The binder covers a face of a bacterial BrnT family toxin where strands bearing exposed phenylalanines meet helices rich in lysine and histidine. The surface thus mixes hydrophobic, polar and charged patches.

Target sequence: MRFEWDPGKATANLKKHGVSFEEAKTVFYDEFAVQFFDDAHSGQEDRFIMLGMSSEANLLVVCHCEREGEDVVRIISARKATKSETRHYSGG

Starting minibinder, 92 residues: MKKSYNEFMKKESGYSNNELYAMAKELAENASSLKEAAENMVKVMKEKGISSDDAFYYIMQNIDEFIAERKGEEYDKSSNYAEVAEEAKKLQ

All structures and binding effects here are computed, not measured. Each variant in this ranked series is compared with the working design, the best so far. At first that is the starting binder, which has no reliably predicted position on the target.

## Design 1

Would you expect F8M to help the binder engage the target? No, it should hinder engagement. A flexible side chain replaces an aromatic ring in the binder's first helix. Neither version is placed with confidence, so contacts cannot explain the loss.

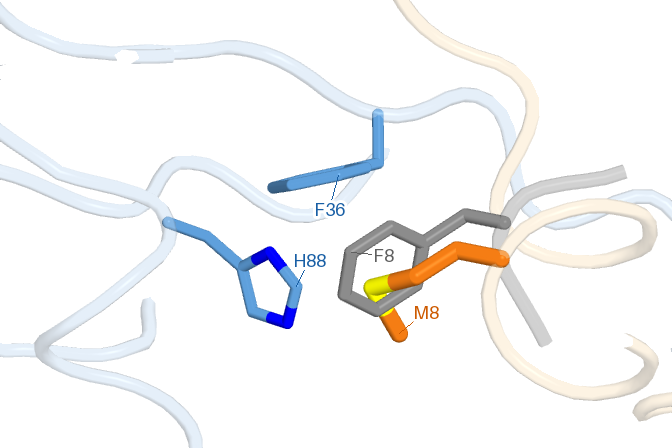
F8M near target Phe36 and His88, with the old side chain gray, the new one orange and target residues blue. Dashes in these pictures mark polar contacts in a single prediction; a bond that most other predictions lack is treated as absent in the text.

## Design 2

What is the binding consequence of E65N? Predicted binding is reduced. The binder's fourth helix loses a negative charge that may be useful, though the placement is too uncertain to identify a partner.

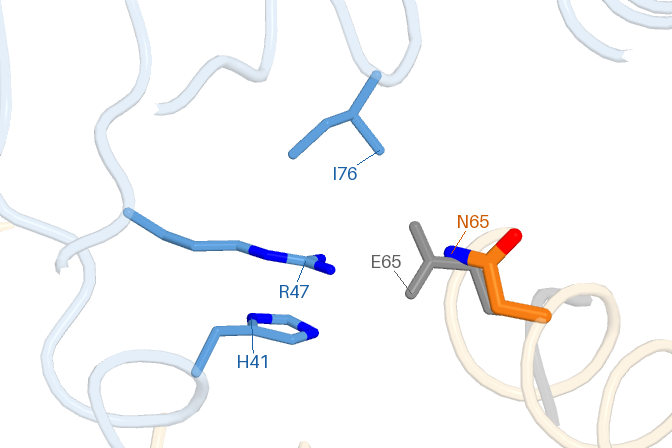
E65N with target His41, Arg47 and Ile76.

## Design 3

Is a colleague right that S79A should bind more poorly than the working design? No, predicted binding is comparable. The substitution removes a hydroxyl from a binder loop, and the alanine makes no lasting contact with the target.

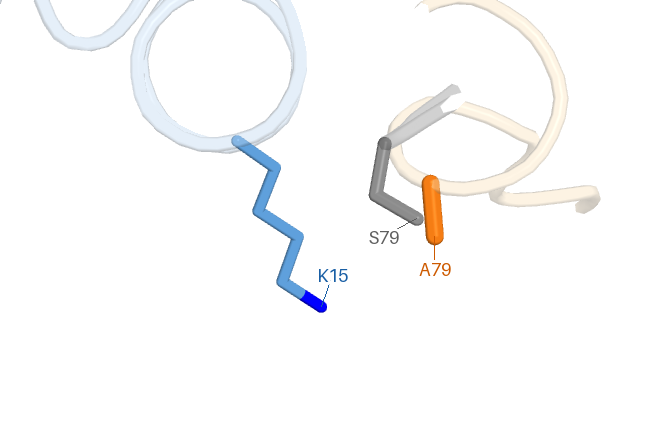
S79A with target Lys15.

## Design 4

Does E12A disrupt association with the target? No, modelled association is essentially unaffected. The binder's position stays unresolved, and in this setting its first-helix glutamate seems dispensable.

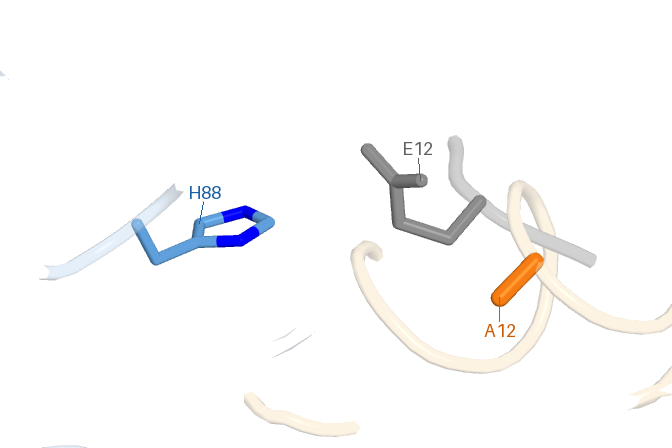
E12A with target His88.

## Design 5

Should E12D+E65H help engagement? No, the pair is expected to hinder it. One binder acid is shortened and another becomes histidine, with no dependable contacts to inspect. Charge loss at position 65 would fit the E65N result, but either substitution could be responsible.

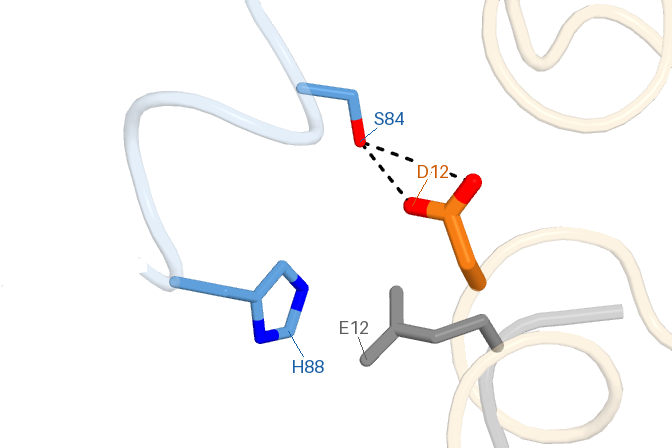
E12D with target Ser84 and His88.

## Design 6

How would you summarise the effect of K2L+Y57W? Predicted binding is about the same. Leu2, in the binder's opening loop, rests against target Gln35, Phe36, Phe37 and Phe48, while Trp57 in the fourth helix only grazes target Thr82. Leucine suits that aromatic patch chemically, yet the pair brings no net gain.

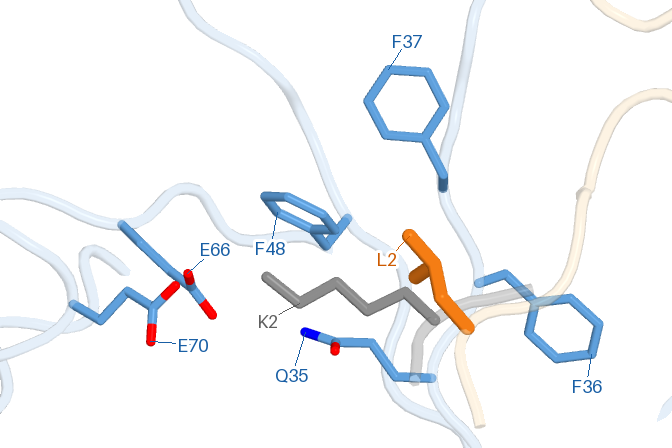
K2L with target Gln35, Phe36, Phe37 and Phe48.

## Design 7

Is it true that E65D should weaken binding? No, computed binding is comparable. The binder's placement remains unclear, but aspartate is tolerated where the similarly sized asparagine is not, suggesting that charge matters more than length here.

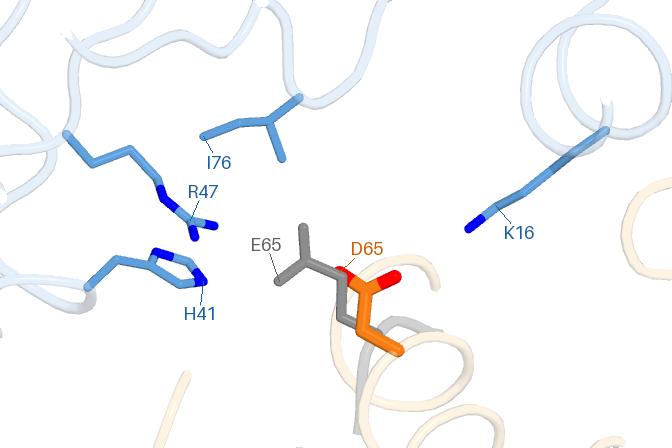
E65D with target Lys16, His41, Arg47 and Ile76.

## Design 8

Does K2W+D53T disrupt association? No, the prediction is little changed. The binder gains a bulky ring in its opening loop and loses an acid from its fourth helix, without settling into a reliable position.

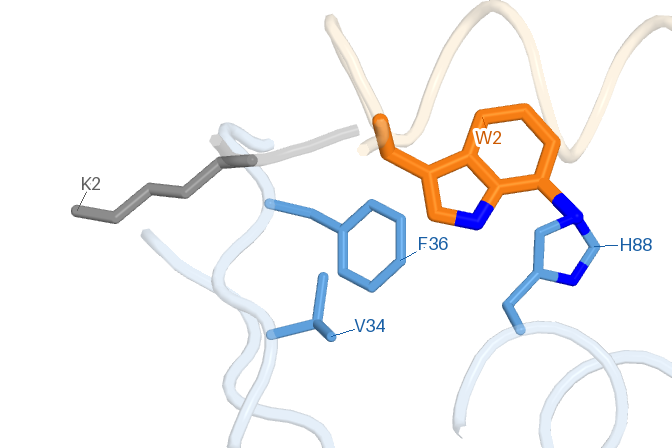
K2W with target Val34, Phe36 and His88, the old binder laid onto the new pose.

## Design 9

Would you expect D54L to aid engagement? No, modelled engagement seems unaffected. The leucine, in the binder's fourth helix, merely brushes target Glu85 and offers its carboxylate no polar partner.

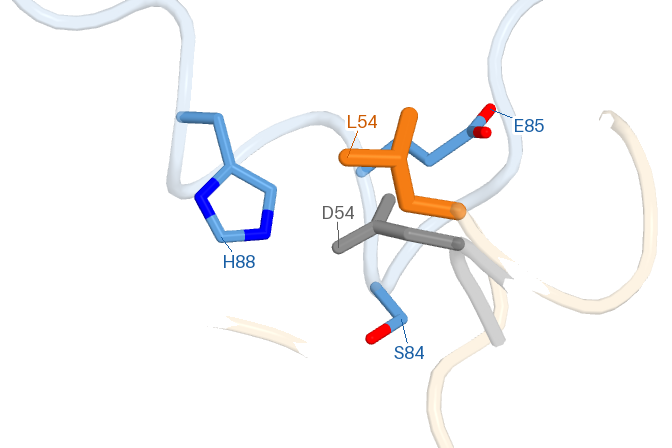
D54L with target Ser84, Glu85 and His88.

## Design 10

What does N17H do to binding? Predicted binding falls. The larger ring may fit poorly in the binder's second helix, but no trustworthy contacts explain the result. The starting binder remains the working design.

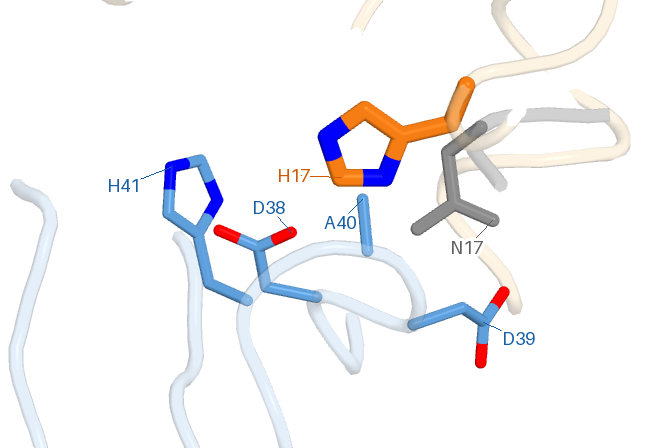
N17H with target Asp38, Asp39, Ala40 and His41.

## Design 11

Would you agree with a colleague that D54S+Q61D should bind more poorly? No, it is predicted to bind far more strongly, and it becomes the working design. The binder now has a defined position, with two fourth-helix hydrogen bonds: Ser54 to target Glu85, which it also lies against, and Asp61 to target His17.

Serine plausibly replaces repulsion between two acids with a small hydrogen-bond donor, whereas leucine only removes the charge. Aspartate is a good acceptor for histidine. Because the substitutions arrive together, neither can take sole credit.

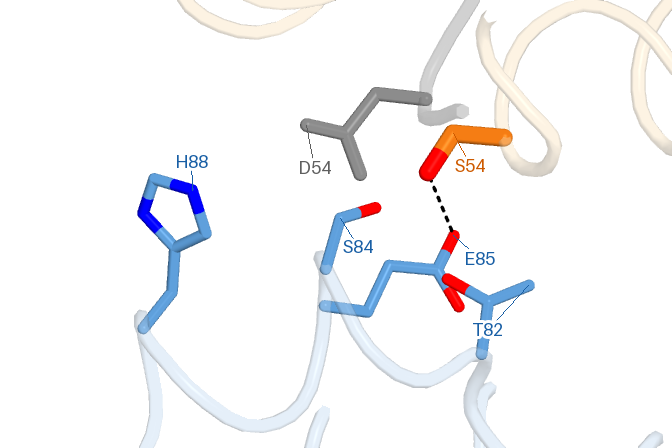
D54S with target Thr82, Ser84, Glu85 and His88.

## Design 12

Does D64L disrupt association? Yes, modelled association suffers greatly. Asp64, in the binder's fourth helix, forms a salt bridge with target Lys16. Leucine still touches that lysine but cannot pair with its charge, and the bond from binder Asp61 to target His17 also disappears. The two acids may anchor this region together.

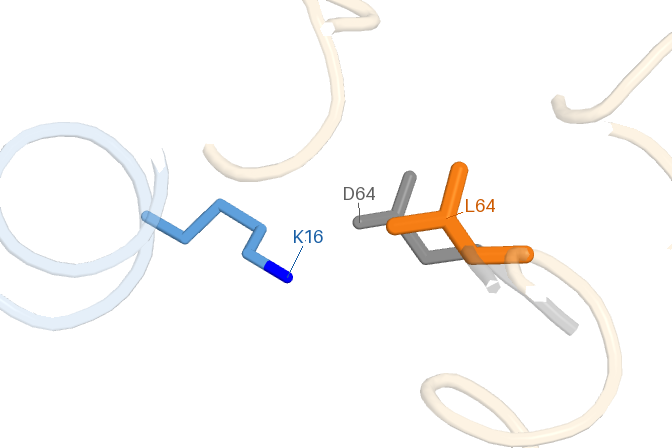
D64L with target Lys16.

## Design 13

Should S54H help the binder engage? No, it is expected to hinder engagement. Histidine keeps serine's packing and hydrogen bond with target Glu85, but binder Glu12 and Asp61 lose their bonds to target Ser84 and His17, respectively. The larger side chain may shift the binder enough to strain distant contacts.

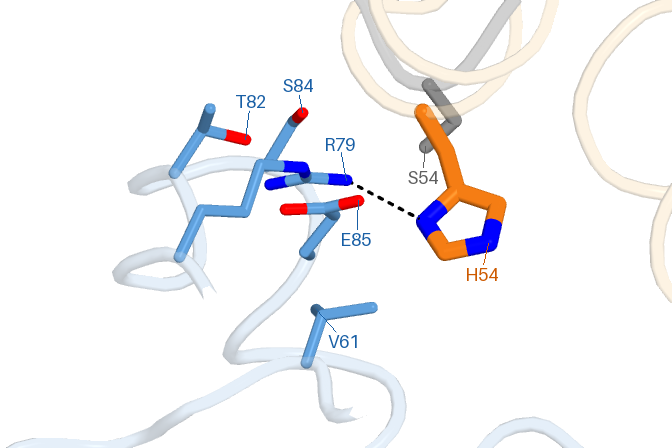
S54H with target Arg79, Thr82, Ser84 and Glu85.

## Design 14

What is the consequence of A82Y? Predicted binding is reduced. Ala82, in the binder's fifth helix, skims target Lys15 and Lys16, and the much larger tyrosine skims only Lys16. Binder Asn62 gains a hydrogen bond to target His41, so the contacts do not readily explain the decline.

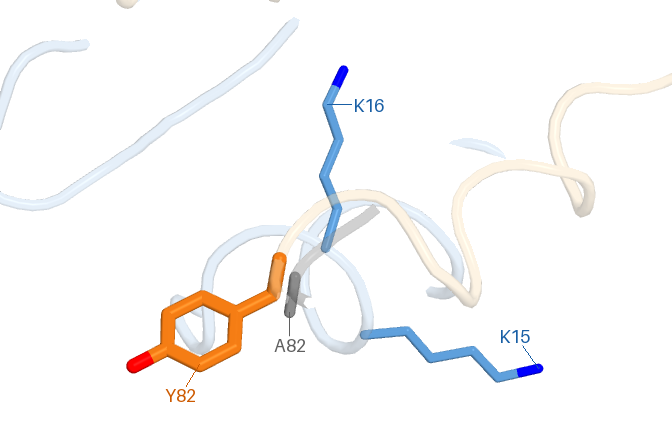
A82Y with target Lys15 and Lys16.

## Design 15

Is a colleague right that D61R should bind more poorly? Yes, predicted binding is far weaker. The hydrogen bond from binder Asp61 to target His17 goes, and the binder can no longer be placed reliably. A long, positive side chain probably suits this basic part of the target badly.

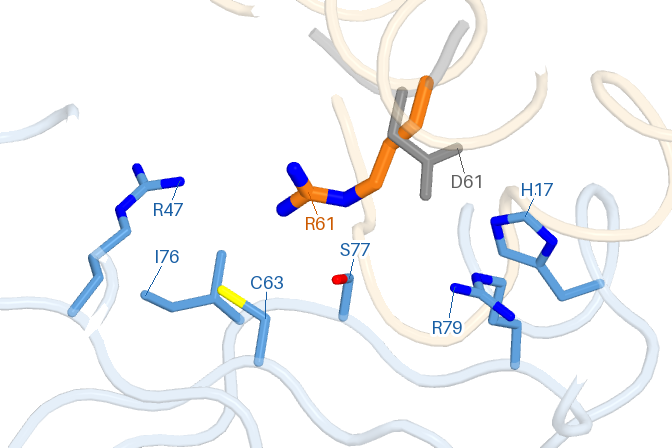
D61R laid onto the earlier design's pose, with target His17, Arg47 and Arg79.

## Design 16

Does K2V disrupt association? No, it promotes modelled association and joins the working design. Binder Lys2 lies against target Gln35 and Phe48 and forms a salt bridge with target Glu66. Valine gives up the bridge but extends the packing to target Phe36 and Phe37, apparently a worthwhile exchange. Leucine reaches the same residues without a gain in Design 6, but there it accompanies Y57W and lacks D54S+Q61D.

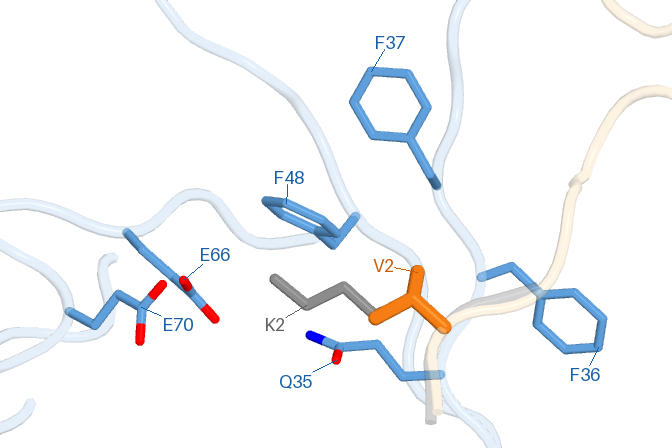
K2V with target Gln35, Phe36, Phe37, Phe48 and Glu66.

## Design 17

Would you expect K3N+E12S to help engagement? No, the pair should hinder it. In the binder's opening loop, Asn3 keeps the backbone bonds to target Gln35 and Phe37 and adds a bond to the Gln35 backbone, but loses lysine's packing against target Val34. Binder Ser12 lacks glutamate's hydrogen bonds to target Ser84 and His88, while binder Asn18 switches from the backbone of target Ala40 to target Asp39. Shorter reach may be the cost, though neither substitution is isolated and E12A is neutral in the starting binder.

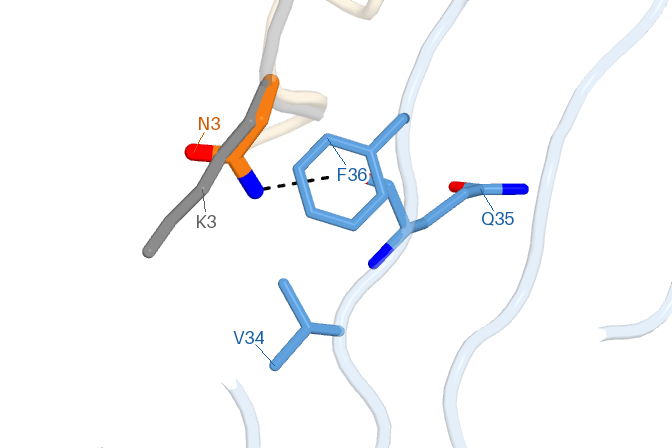
K3N with target Val34, Gln35 and Phe36.

## Design 18

How would you summarise the effect of N17A? Predicted binding is enhanced, and the substitution is kept. Binder Asn17 hydrogen-bonds to target Asp38, whereas alanine only just reaches target Asp38 and Ala40, so contacts alone do not explain the gain. Alanine's small size and preference for helices may help, which would also fit the poorer result with histidine.

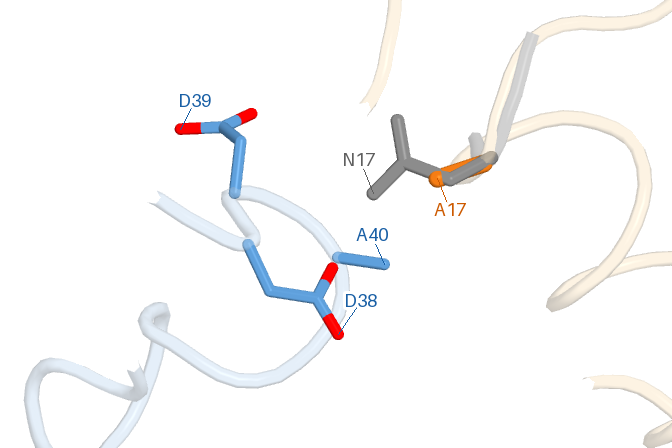
N17A with target Asp38, Asp39 and Ala40.

## What the target wants

The best design overall carries K2V+N17A+D54S+Q61D, ranks far above the start and has a confidently predicted interface.

Its sequence: MVKSYNEFMKKESGYSANELYAMAKELAENASSLKEAAENMVKVMKEKGISSDSAFYYIMDNIDEFIAERKGEEYDKSSNYAEVAEEAKKLQ

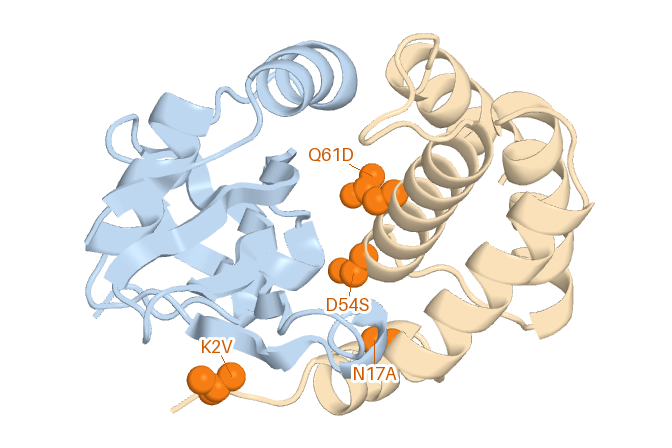
The final complex, with the target pale blue, the binder pale orange and side chains that differ from the start as orange spheres.

Along the binder's fourth helix, the predictions favor a small hydrogen-bond donor at position 54, facing target Glu85, and acids at 61, 64 and 65, facing target His17, Lys16 and Arg47, respectively. Binder Tyr58 and Asn62 add hydrogen bonds to target Asp38 and His41, although neither is tested by substitution.

At the target's phenylalanine patch, they favor a compact hydrophobic residue at binder position 2 and an aromatic ring at 8, which lies against target Phe36 and His88. Binder Lys3 and Tyr5 pair with the target strand through their backbones, and binder Glu12 reaches target Ser84 and His88. Position 17 does best with alanine among the residues tried, even at the price of a hydrogen bond.

The predictions argue most strongly against arginine at binder position 61 and leucine at 64. They also disfavor removing the acid at 65, and placing bulky rings at 17, 54 or 82, where small side chains fare better.